# Fitting a minibinder to a Uma2 family endonuclease

How does a small protein grip a surface that mixes greasy, polar and charged groups? That is the problem posed by our target, a Uma2 family endonuclease from Synechococcaceae. Nothing here is measured: structures and outcomes alike come from computer prediction.

Target: MLSTTEQKLTIEEFLALPEGDITYELVDGQVIPKDKSMAPKRFHSRLQPILWRVVEDWCRDPNAQKPGSAYTEWAIKLVRNQQDWIPVPDVTYVSDQQLGSDAVVDEVCQVIPDLVIEIISPSQPFGEMTQKAGDYLKAGIPRVWIVDPAAKSITVFFPDAPPKTFTQTAVINDDSLPGLELIPQDIFEQAGIP

Starting binder: QEFLFEFEFDEDLTPEQQEFLEEVLEEVEERFEEEIEEIESSEERQIYYMEFMALFAYLVRNAEFTDPEEFVEAFEETFEDLQ

The predicted pose of the binder on its target:
């Protein structure tokens, strides 16, 4: 069992904690389980790799306009309310340009990703996820997707425009992610969500 | 899962800003409850809830905290435009 929430941890202390079966985040110096349910359920388990594949195939295409890489469950060093914040999004995309040409090291993400995708689980009310999306935007991430299996929707958050929810056959495309297109219905059908 | 209208204010808000947002939240929540009862489809209610909450969070993040009636009017106009 990890340290209690009554003492605030520094980043160094948080990253030094023993690894286990549960993914944790650092929020306001507190160690918080990423998902309050003990294990991801079927729809989340299907959606995460599907969304990763869509983004990875797009950014790794030989003709990609914005080449990069997609990651799952990669902790990101950010700031929230002037305090250290280390969230672990379901899918993260970082362009090669944003990642830079420095030596590759096996660390938590030290750069601001171009896109973060969060898939709602039953323990995470949508209101909490919209606030978390705002926190990502304030931290400098220019796009956040909130994926809701119950509504079969994908909501795209922008730093300087109202968010937009896509359902059914609506096509998601975005000038900041040139050439990436997806249709919510196709994604949810691939995941087996009725 | 119940459609509950919940919003967590930023910790950095002044008491005046908190009072402003509480006043706005009360009015917006009342409209939300009235409108969601008119939607028969469970899936449509979920989408409505998401769009409503996402827009509210966006406008609160960008609010200038001046006049509750102006904030509510802007929220309602923007929400209609997004539908």
């Amino acid at each position: 069992m990890l340290s209690t929430t009554e003492q605030k941890l520094t980043i160094e202390e948080f990253l030094a904690l023993p690894e286990g079966d549960i993914t944790y985040e650092l929020v306001d110096g507190q160690v918080i389980p990423k998902d309050k349910s003990m294990a991801p359920k079927r729809f989340h388990s299907r959606l995460q790799p599907i969304l990763w594949r869509v983004v990875e195939d797009w950014c790794r295409d030989p003709n990609a306009q914005k080449p990069g890489s997609a990651y799952t469950e990669w902790a990101i060093k950010l700031v929230r309310n002037q305090q250290d914040w280390i969230p672990v999004p379901d899918v993260t995309y970082v362009s090669d340009q944003q990642l830079g040409s420095d030596a590759v090291v096996d660390e938590v993400c030290q750069v601001i990703p171009d896109l973060v995708i969060e898939i709602i689980s039953p323990s995470q009310p949508f209101g909490e996820m919209t606030q978390k999306a705002g926190d990502y935007l304030k931290a400098g991430i220019p796009r956040v997707w909130i994926v809701d299996p119950a509504a079969k929707s994908i909501t795209v958050f922008f730093p300087d425009a109202p968010p937009k929810t896509f359902t059914q056959t609506a096509v998601i495309n975005d000038d900041s992610l040139p050439g990436l297109e997806l249709i919510p219905q196709d994604i949810f059908e691939q995941a087996g969500i009725p | 899962q119940e459609f509950l209208f919940e919003f967590e204010f930023d910790e950095d808000l002044t008491p005046e800003q908190q009072e402003f947002l509480e006043e706005v939240l009360e009015e917006v929540e009342e409209r939300f409850e009235e409108e969601i009862e008119e939607i028969e489809s469970s899936e449509e209610r979920q989408i409505y809830y998401m769009e409503f909450m996402a827009l509210f969070a966006y406008l609160v993040r960008n609010a200038e905290f001046t006049d509750p009636e102006e904030f509510v009017e802007a929220f309602e106009e923007t929400f209609e435009d997004l539908q």

Each mutant is built on the running best, initially this 83-residue design. Mutated residues belong to the binder, and the partners they touch belong to the target.

## 1. Gln46

Problem: Gln46, in helix 2, grazes Asp148, Ala150 and Ala151. Would lysine in its place give a better binder?

Solution: No, a worse one is predicted. The mutant finds no reliable pose, leaving the cause unclear.

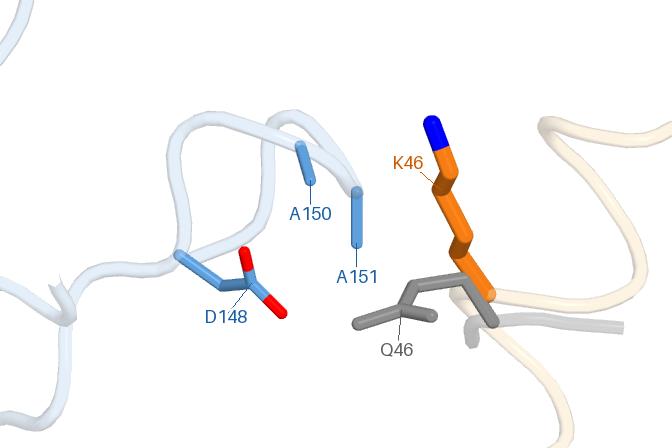
Lysine (orange) in place of Gln46 (gray), with target Asp148, Ala150 and Ala151 (blue). Dashes in these pictures mark polar contacts in a single prediction; the description keeps to bonds found in a majority of the models.

## 2. Ile47 and Ala57

Problem: In helix 2, Ile47 brushes Ala151 and Thr167, and Ala57 brushes Thr130. What should proline in place of Ile47 and leucine in place of Ala57 do to binding?

Solution: Weaken it greatly, the model predicts, with no dependable pose. Proline may disrupt the helix, though neither mutation is tested alone.

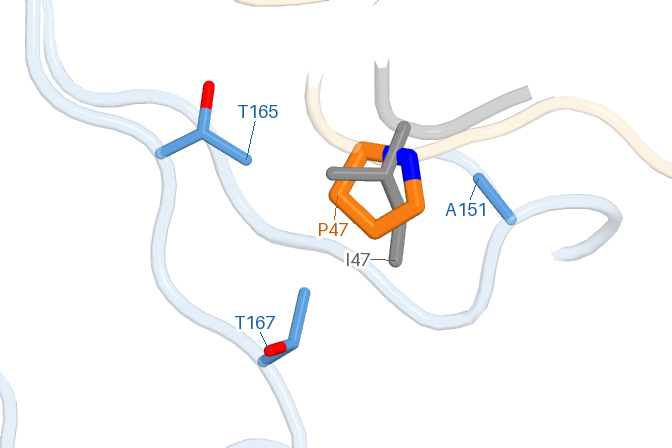
Proline at 47, with target Ala151, Thr165 and Thr167.

## 3. Asp10, Met50 and Met53

Problem: Loop residue Asp10 salt-bridges Lys138. In helix 2, Met50 skims Phe126 and Asp148, and Met53 skims Gly127 and Thr130. Where does asparagine in place of both Asp10 and Met50, with valine in place of Met53, land against the running best?

Solution: Far above it in predicted binding, so all three carry forward. Asn10 hydrogen-bonds to Arg80, Asn81, Gln131 and Asp135. Asn50 meets Phe126 and hydrogen-bonds to Asp148, while Val53 rests against Phe126 and Thr130. Shorter side chains may seat the helix better, but the credit is shared.

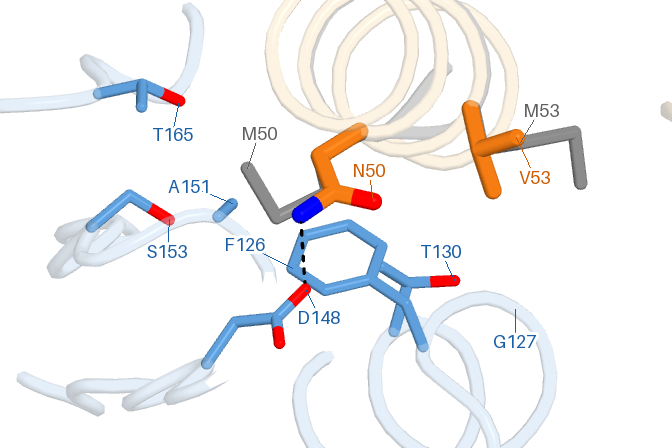
Asparagine at 50 and valine at 53, with target Phe126, Thr130 and Asp148.

## 4. Glu43 and Ile47

Problem: Glu43, in helix 2, touches Ala151 and salt-bridges Lys152; Ile47 lies against Ala151 and Thr167. Does alanine in place of each weaken binding?

Solution: Not weaker, just equivalent in the prediction. The salt bridge goes and position 47 loosens, but binder Glu44 gains a hydrogen bond to Gln168, perhaps compensating.

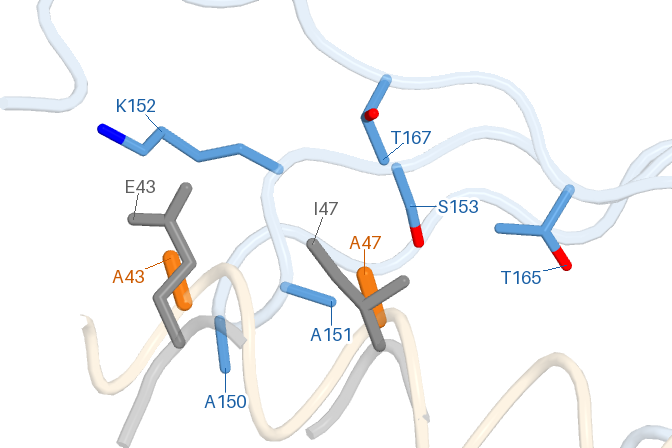
Alanines at 43 and 47, with target Ala151, Lys152 and Thr167.

## 5. Glu11, Asn50 and Arg61

Problem: Loop residue Glu11 salt-bridges Lys138, Asn50 bonds to Asp148, and Arg61, in helix 2, touches Gly134. Should lysine in place of Glu11, aspartate in place of Asn50 and valine in place of Arg61 change binding?

Solution: Yes, for the worse, computationally. Lys11 loses the bridge and Val61 hardly reaches the target. Asp50 hydrogen-bonds to Ser153 but puts negative charge beside Asp148, a plausible contributor.

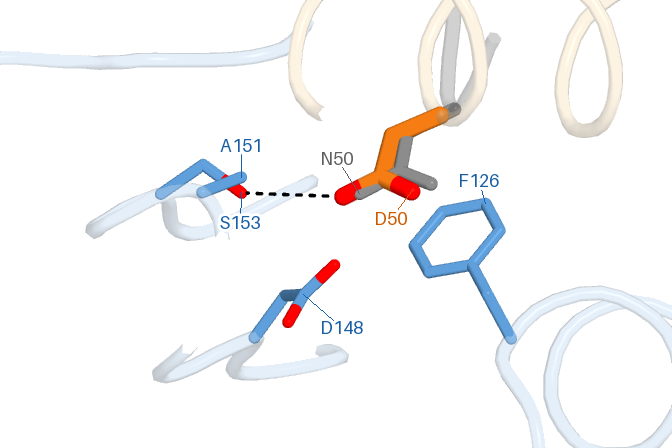
Aspartate at 50, with target Phe126, Asp148 and Ser153.

## 6. Arg61

Problem: Arg61 leans on Gly134. True or false: phenylalanine in its place would outperform the running best.

Solution: False, a tie is predicted. The ring spreads over Gln131, Gly134 and Lys138, a largely polar patch that may offer it little.

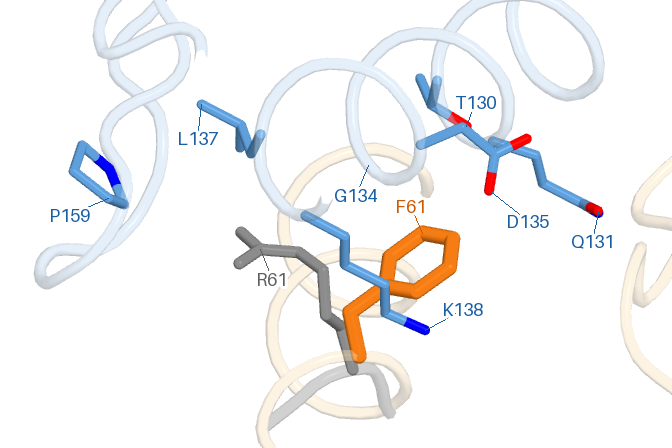
Phenylalanine at 61, with target Gln131, Gly134 and Lys138.

## 7. Ile47 and Glu51

Problem: Ile47 contacts Ala151 and Thr167, and Glu51, also in helix 2, contacts Thr165. Would alanine in place of Ile47 and glutamine in place of Glu51 make a better binder?

Solution: Yes, a better predicted binder, and both are kept. Ala47 makes only light contact, while Gln51 hydrogen-bonds to the backbone of Pro163 and Thr165. Unlike a carboxylate, its amide can donate to backbone carbonyls, a likely though unisolated benefit. Binder Leu82 also reaches Lys164.

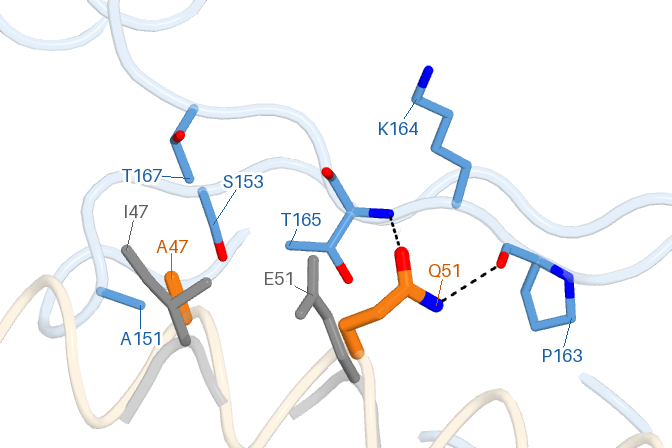
Glutamine at 51 and alanine at 47, with target Pro163, Thr165 and Thr167.

## 8. Tyr58

Problem: Tyr58, in helix 2, covers the loop of Ala161, Pro162 and Pro163. What might glutamate in its place do to binding?

Solution: Probably weaken it, says the model. Glu58 retains only Pro163, and a charged group seems a poor substitute for a ring against prolines.

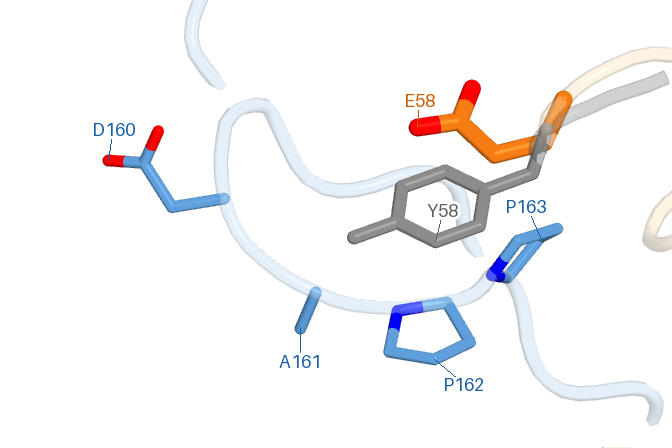
Glutamate at 58, with target Ala161, Pro162 and Pro163.

## 9. Glu11 and Arg61

Problem: Glu11 now has no steady partner, and Arg61 hydrogen-bonds to Gln131. Where does phenylalanine in place of each land?

Solution: On par with the running best in predicted binding. Phe11 just brushes Gln131 and Phe61 makes no lasting contact, suggesting that arginine's bond is dispensable.

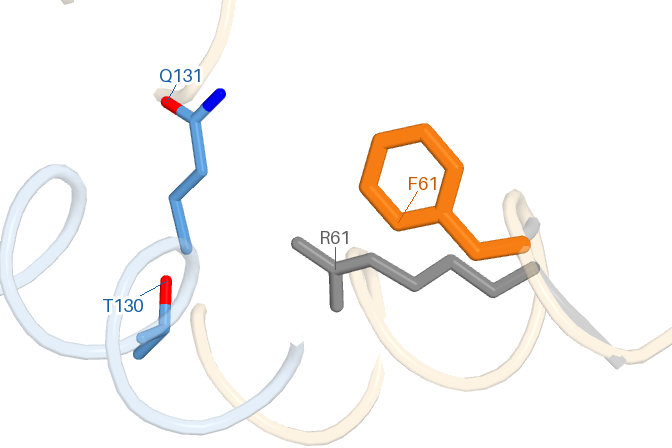
Phenylalanine at 61, with target Thr130 and Gln131.

## 10. Ala54

Problem: Ala54, in helix 2, nestles against Phe157 and Pro163. Does phenylalanine in its place make a weaker binder?

Solution: Yes, weaker as modelled. The ring additionally reaches Phe126, Thr130, Ile146 and Thr155, but binder Gln51 loses a backbone hydrogen bond to Thr165. The bulk may prop the helix away.

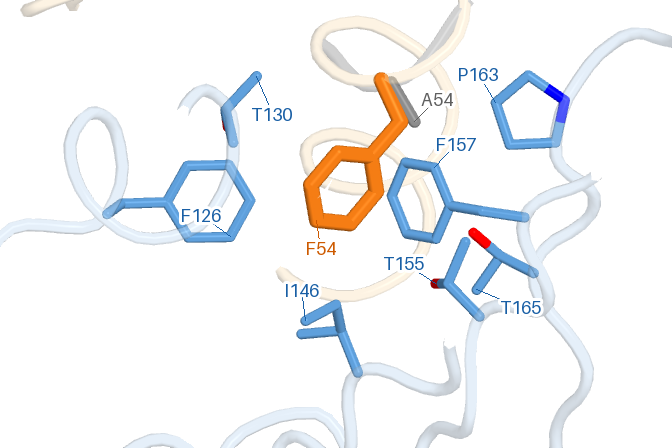
Phenylalanine at 54, with target Phe126, Phe157 and Pro163.

## 11. Glu6

Problem: Loop residue Glu6 grazes Gly127 and Glu128. Should leucine in its place change binding or leave it intact?

Solution: Leave it intact, by prediction. Leu6 finds no stable partner, and new contacts from binder Phe5 to Gly127 and binder Phe9 to Gln131 apparently add little.

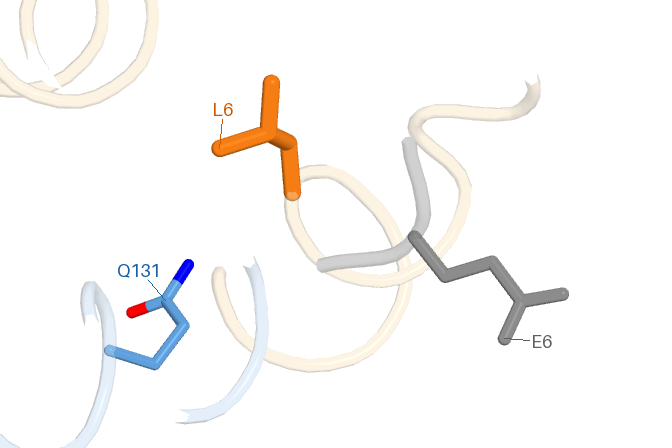
Leucine at 6, with the old binder overlaid on the new pose and target Gln131.

## 12. Leu4

Problem: Loop residue Leu4 makes no persistent target contact. True or false: phenylalanine in its place would outperform the running best.

Solution: True in the prediction, and it carries forward. Phe4 has no steady partner either. Binder Gln46 settles against Ala150, but the contacts do not really explain the gain.

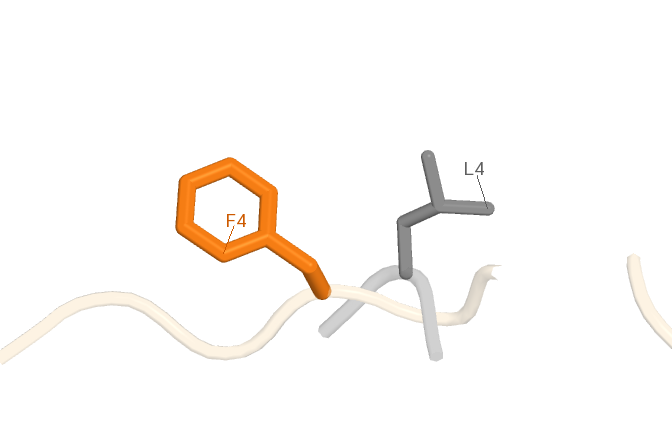
Phenylalanine at 4, with no target residue near enough to draw.

## 13. Tyr58

Problem: Tyr58 still spans Ala161, Pro162 and Pro163. Would leucine in its place give a better binder?

Solution: No, a far worse one is predicted. Leu58 touches Thr130, Phe157 and Pro163 but abandons Ala161 and Pro162. New polar bonds from binder Arg61 do not rescue it. Greasiness alone seems insufficient here.

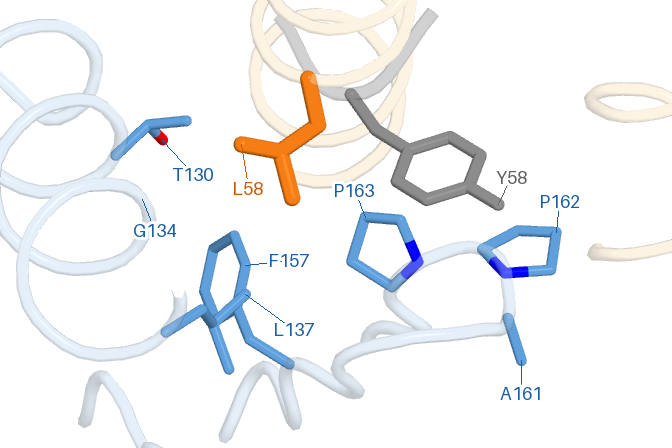
Leucine at 58, with target Thr130, Phe157 and Pro163.

## 14. Glu8, Glu44 and Leu55

Problem: Loop residue Glu8 skims Gln131. In helix 2, Glu44 hydrogen-bonds to Gln168 and Leu55 skims Pro162 and Pro163. What should tyrosine in place of Glu8, aspartate in place of Glu44 and methionine in place of Leu55 do?

Solution: Weaken predicted binding sharply. Tyr8 bonds to Gln131 through its backbone and Met55 meets Pro162, but the shorter Asp44 loses the Gln168 bond, and binder Gln51 loses a backbone bond to Thr165. Either loss could contribute.

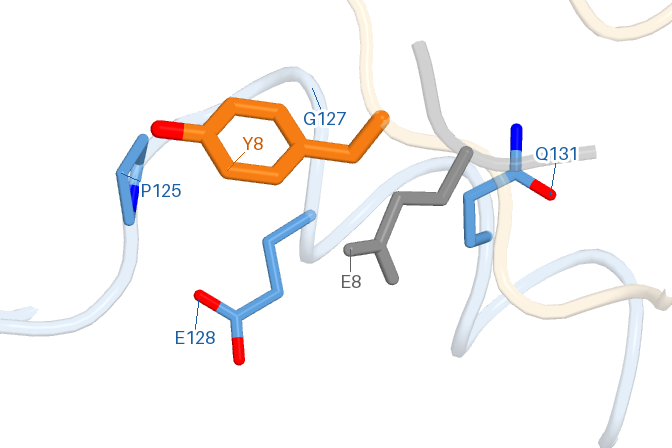
Tyrosine at 8, with target Gly127, Glu128 and Gln131.

## 15. Glu44 and Asn50

Problem: Glu44 bonds to Gln168; Asn50 touches Phe126 and bonds to Asp148 and Ser153. Where does alanine in place of Glu44, with arginine in place of Asn50, land?

Solution: Far below the running best, as computed. Arg50 salt-bridges Asp148, but the Ser153 and Gln168 bonds vanish. Arginine may be too long, though the two mutations cannot be separated.

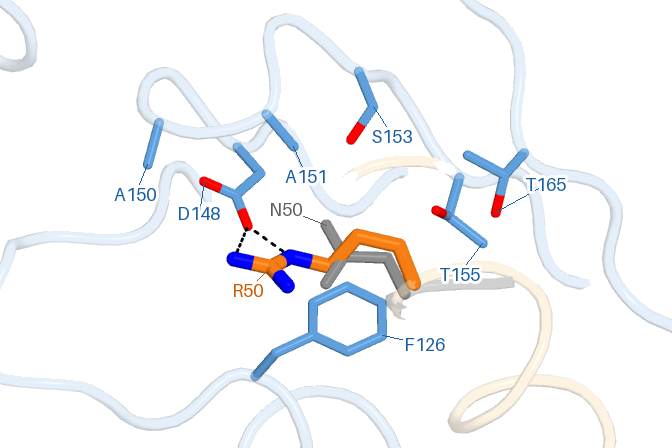
Arginine at 50, with target Phe126, Asp148 and Ser153.

## 16. Leu82

Problem: Leu82, in helix 3, lies along Lys164. Does tyrosine in its place weaken binding?

Solution: Yes, the model expects so. Tyr82 adds Pro162, but binder Gln51 swaps a backbone bond to Thr165 for a side-chain one, hinting that the bulk shifts helix 2.

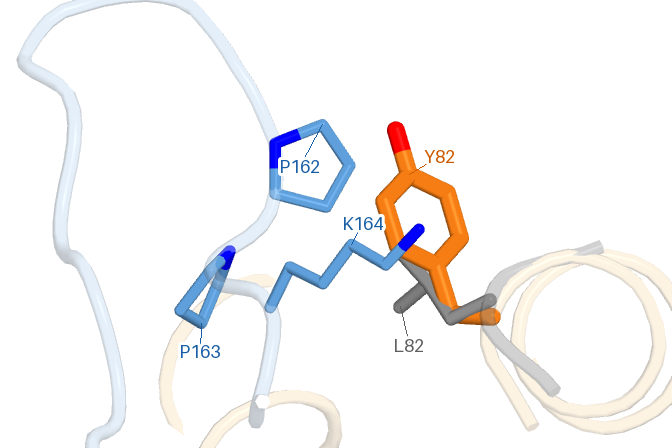
Tyrosine at 82, with target Pro162 and Lys164.

## 17. Glu43 and Tyr58

Problem: Glu43 salt-bridges Lys152, and Tyr58 covers the proline loop. Should phenylalanine in place of Glu43 and leucine in place of Tyr58 change binding?

Solution: Yes, for the worse in the prediction. Phe43 touches Ala150, Ala151 and Lys152 without the bridge, and Leu58 keeps only Pro163. Leucine's earlier showing makes it the likelier cause.

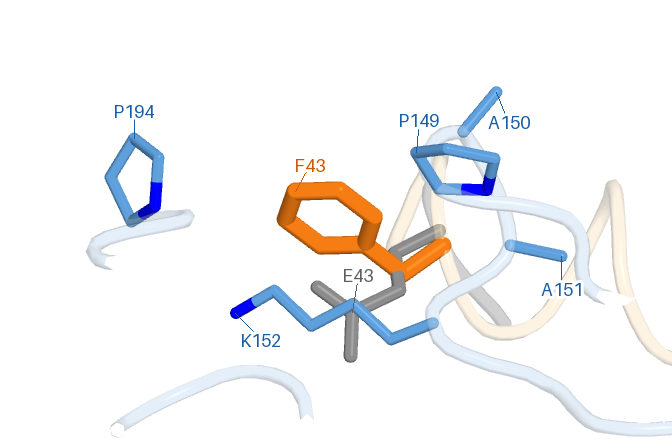
Phenylalanine at 43, with target Ala150, Ala151 and Lys152.

## 18. Glu6, Glu11 and Tyr58

Problem: Glu6 and Glu11 lack steady partners, while Tyr58 holds the proline loop. True or false: glycine in place of Glu6, phenylalanine in place of Glu11 and tryptophan in place of Tyr58 would outperform the running best.

Solution: False, the mutant is predicted to underperform. Gly6 and Phe11 remain unengaged, while Trp58 keeps the loop contacts and hydrogen-bonds to Ala161's backbone. Binder Gln46 loses Ala150, but no clear cause emerges.

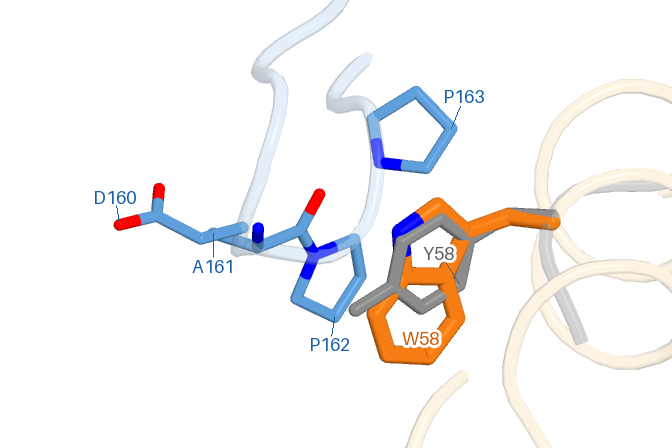
Tryptophan at 58, with target Ala161, Pro162 and Pro163.

## What this target wants

The overall best is mutant 12, combining Phe4, Asn10, Ala47, Asn50, Gln51 and Val53. It has a confidently modelled interface and far better predicted binding than the start.

Final binder: QEFFFEFEFNEDLTPEQQEFLEEVLEEVEERFEEEIEEIESSEERQAYYNQFVALFAYLVRNAEFTDPEEFVEAFEETFEDLQ

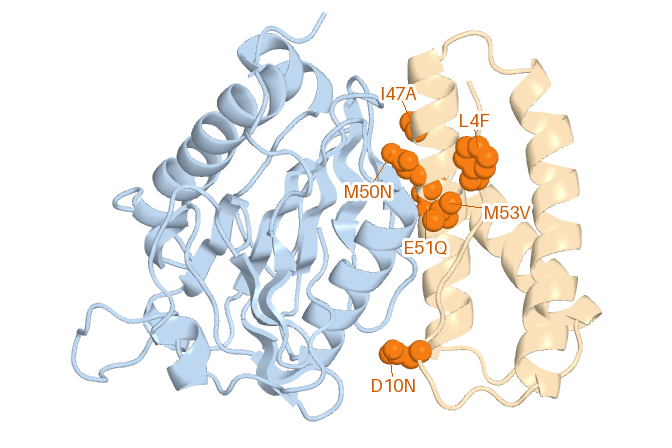
The final complex, with target pale blue, binder pale orange and mutated side chains as orange spheres.

The predictions favor an interface carried by binder helix 2. It needs neutral amides at 50 and 51, the first bonding to target Asp148 and Ser153, the second to the backbone of target Pro163 and Thr165. Compact nonpolar residues suit 53 and 54, facing target Phe126 and Phe157, and tyrosine suits 58, across the target's prolines.

At the edges, binder Glu43 pairs with Lys152, Glu44 with Gln168, Gln46 with Ala150 and Ala151, Thr78 with Pro162, and Leu82 with Lys164. Phenylalanine at 4 helps for unclear reasons.

The predictions disfavor large rings at 54 or 82, lysine at 46, and glutamate or leucine at 58. Charge at 50, proline at 47 and shortening Glu44 also look risky, though each appears only alongside other mutations.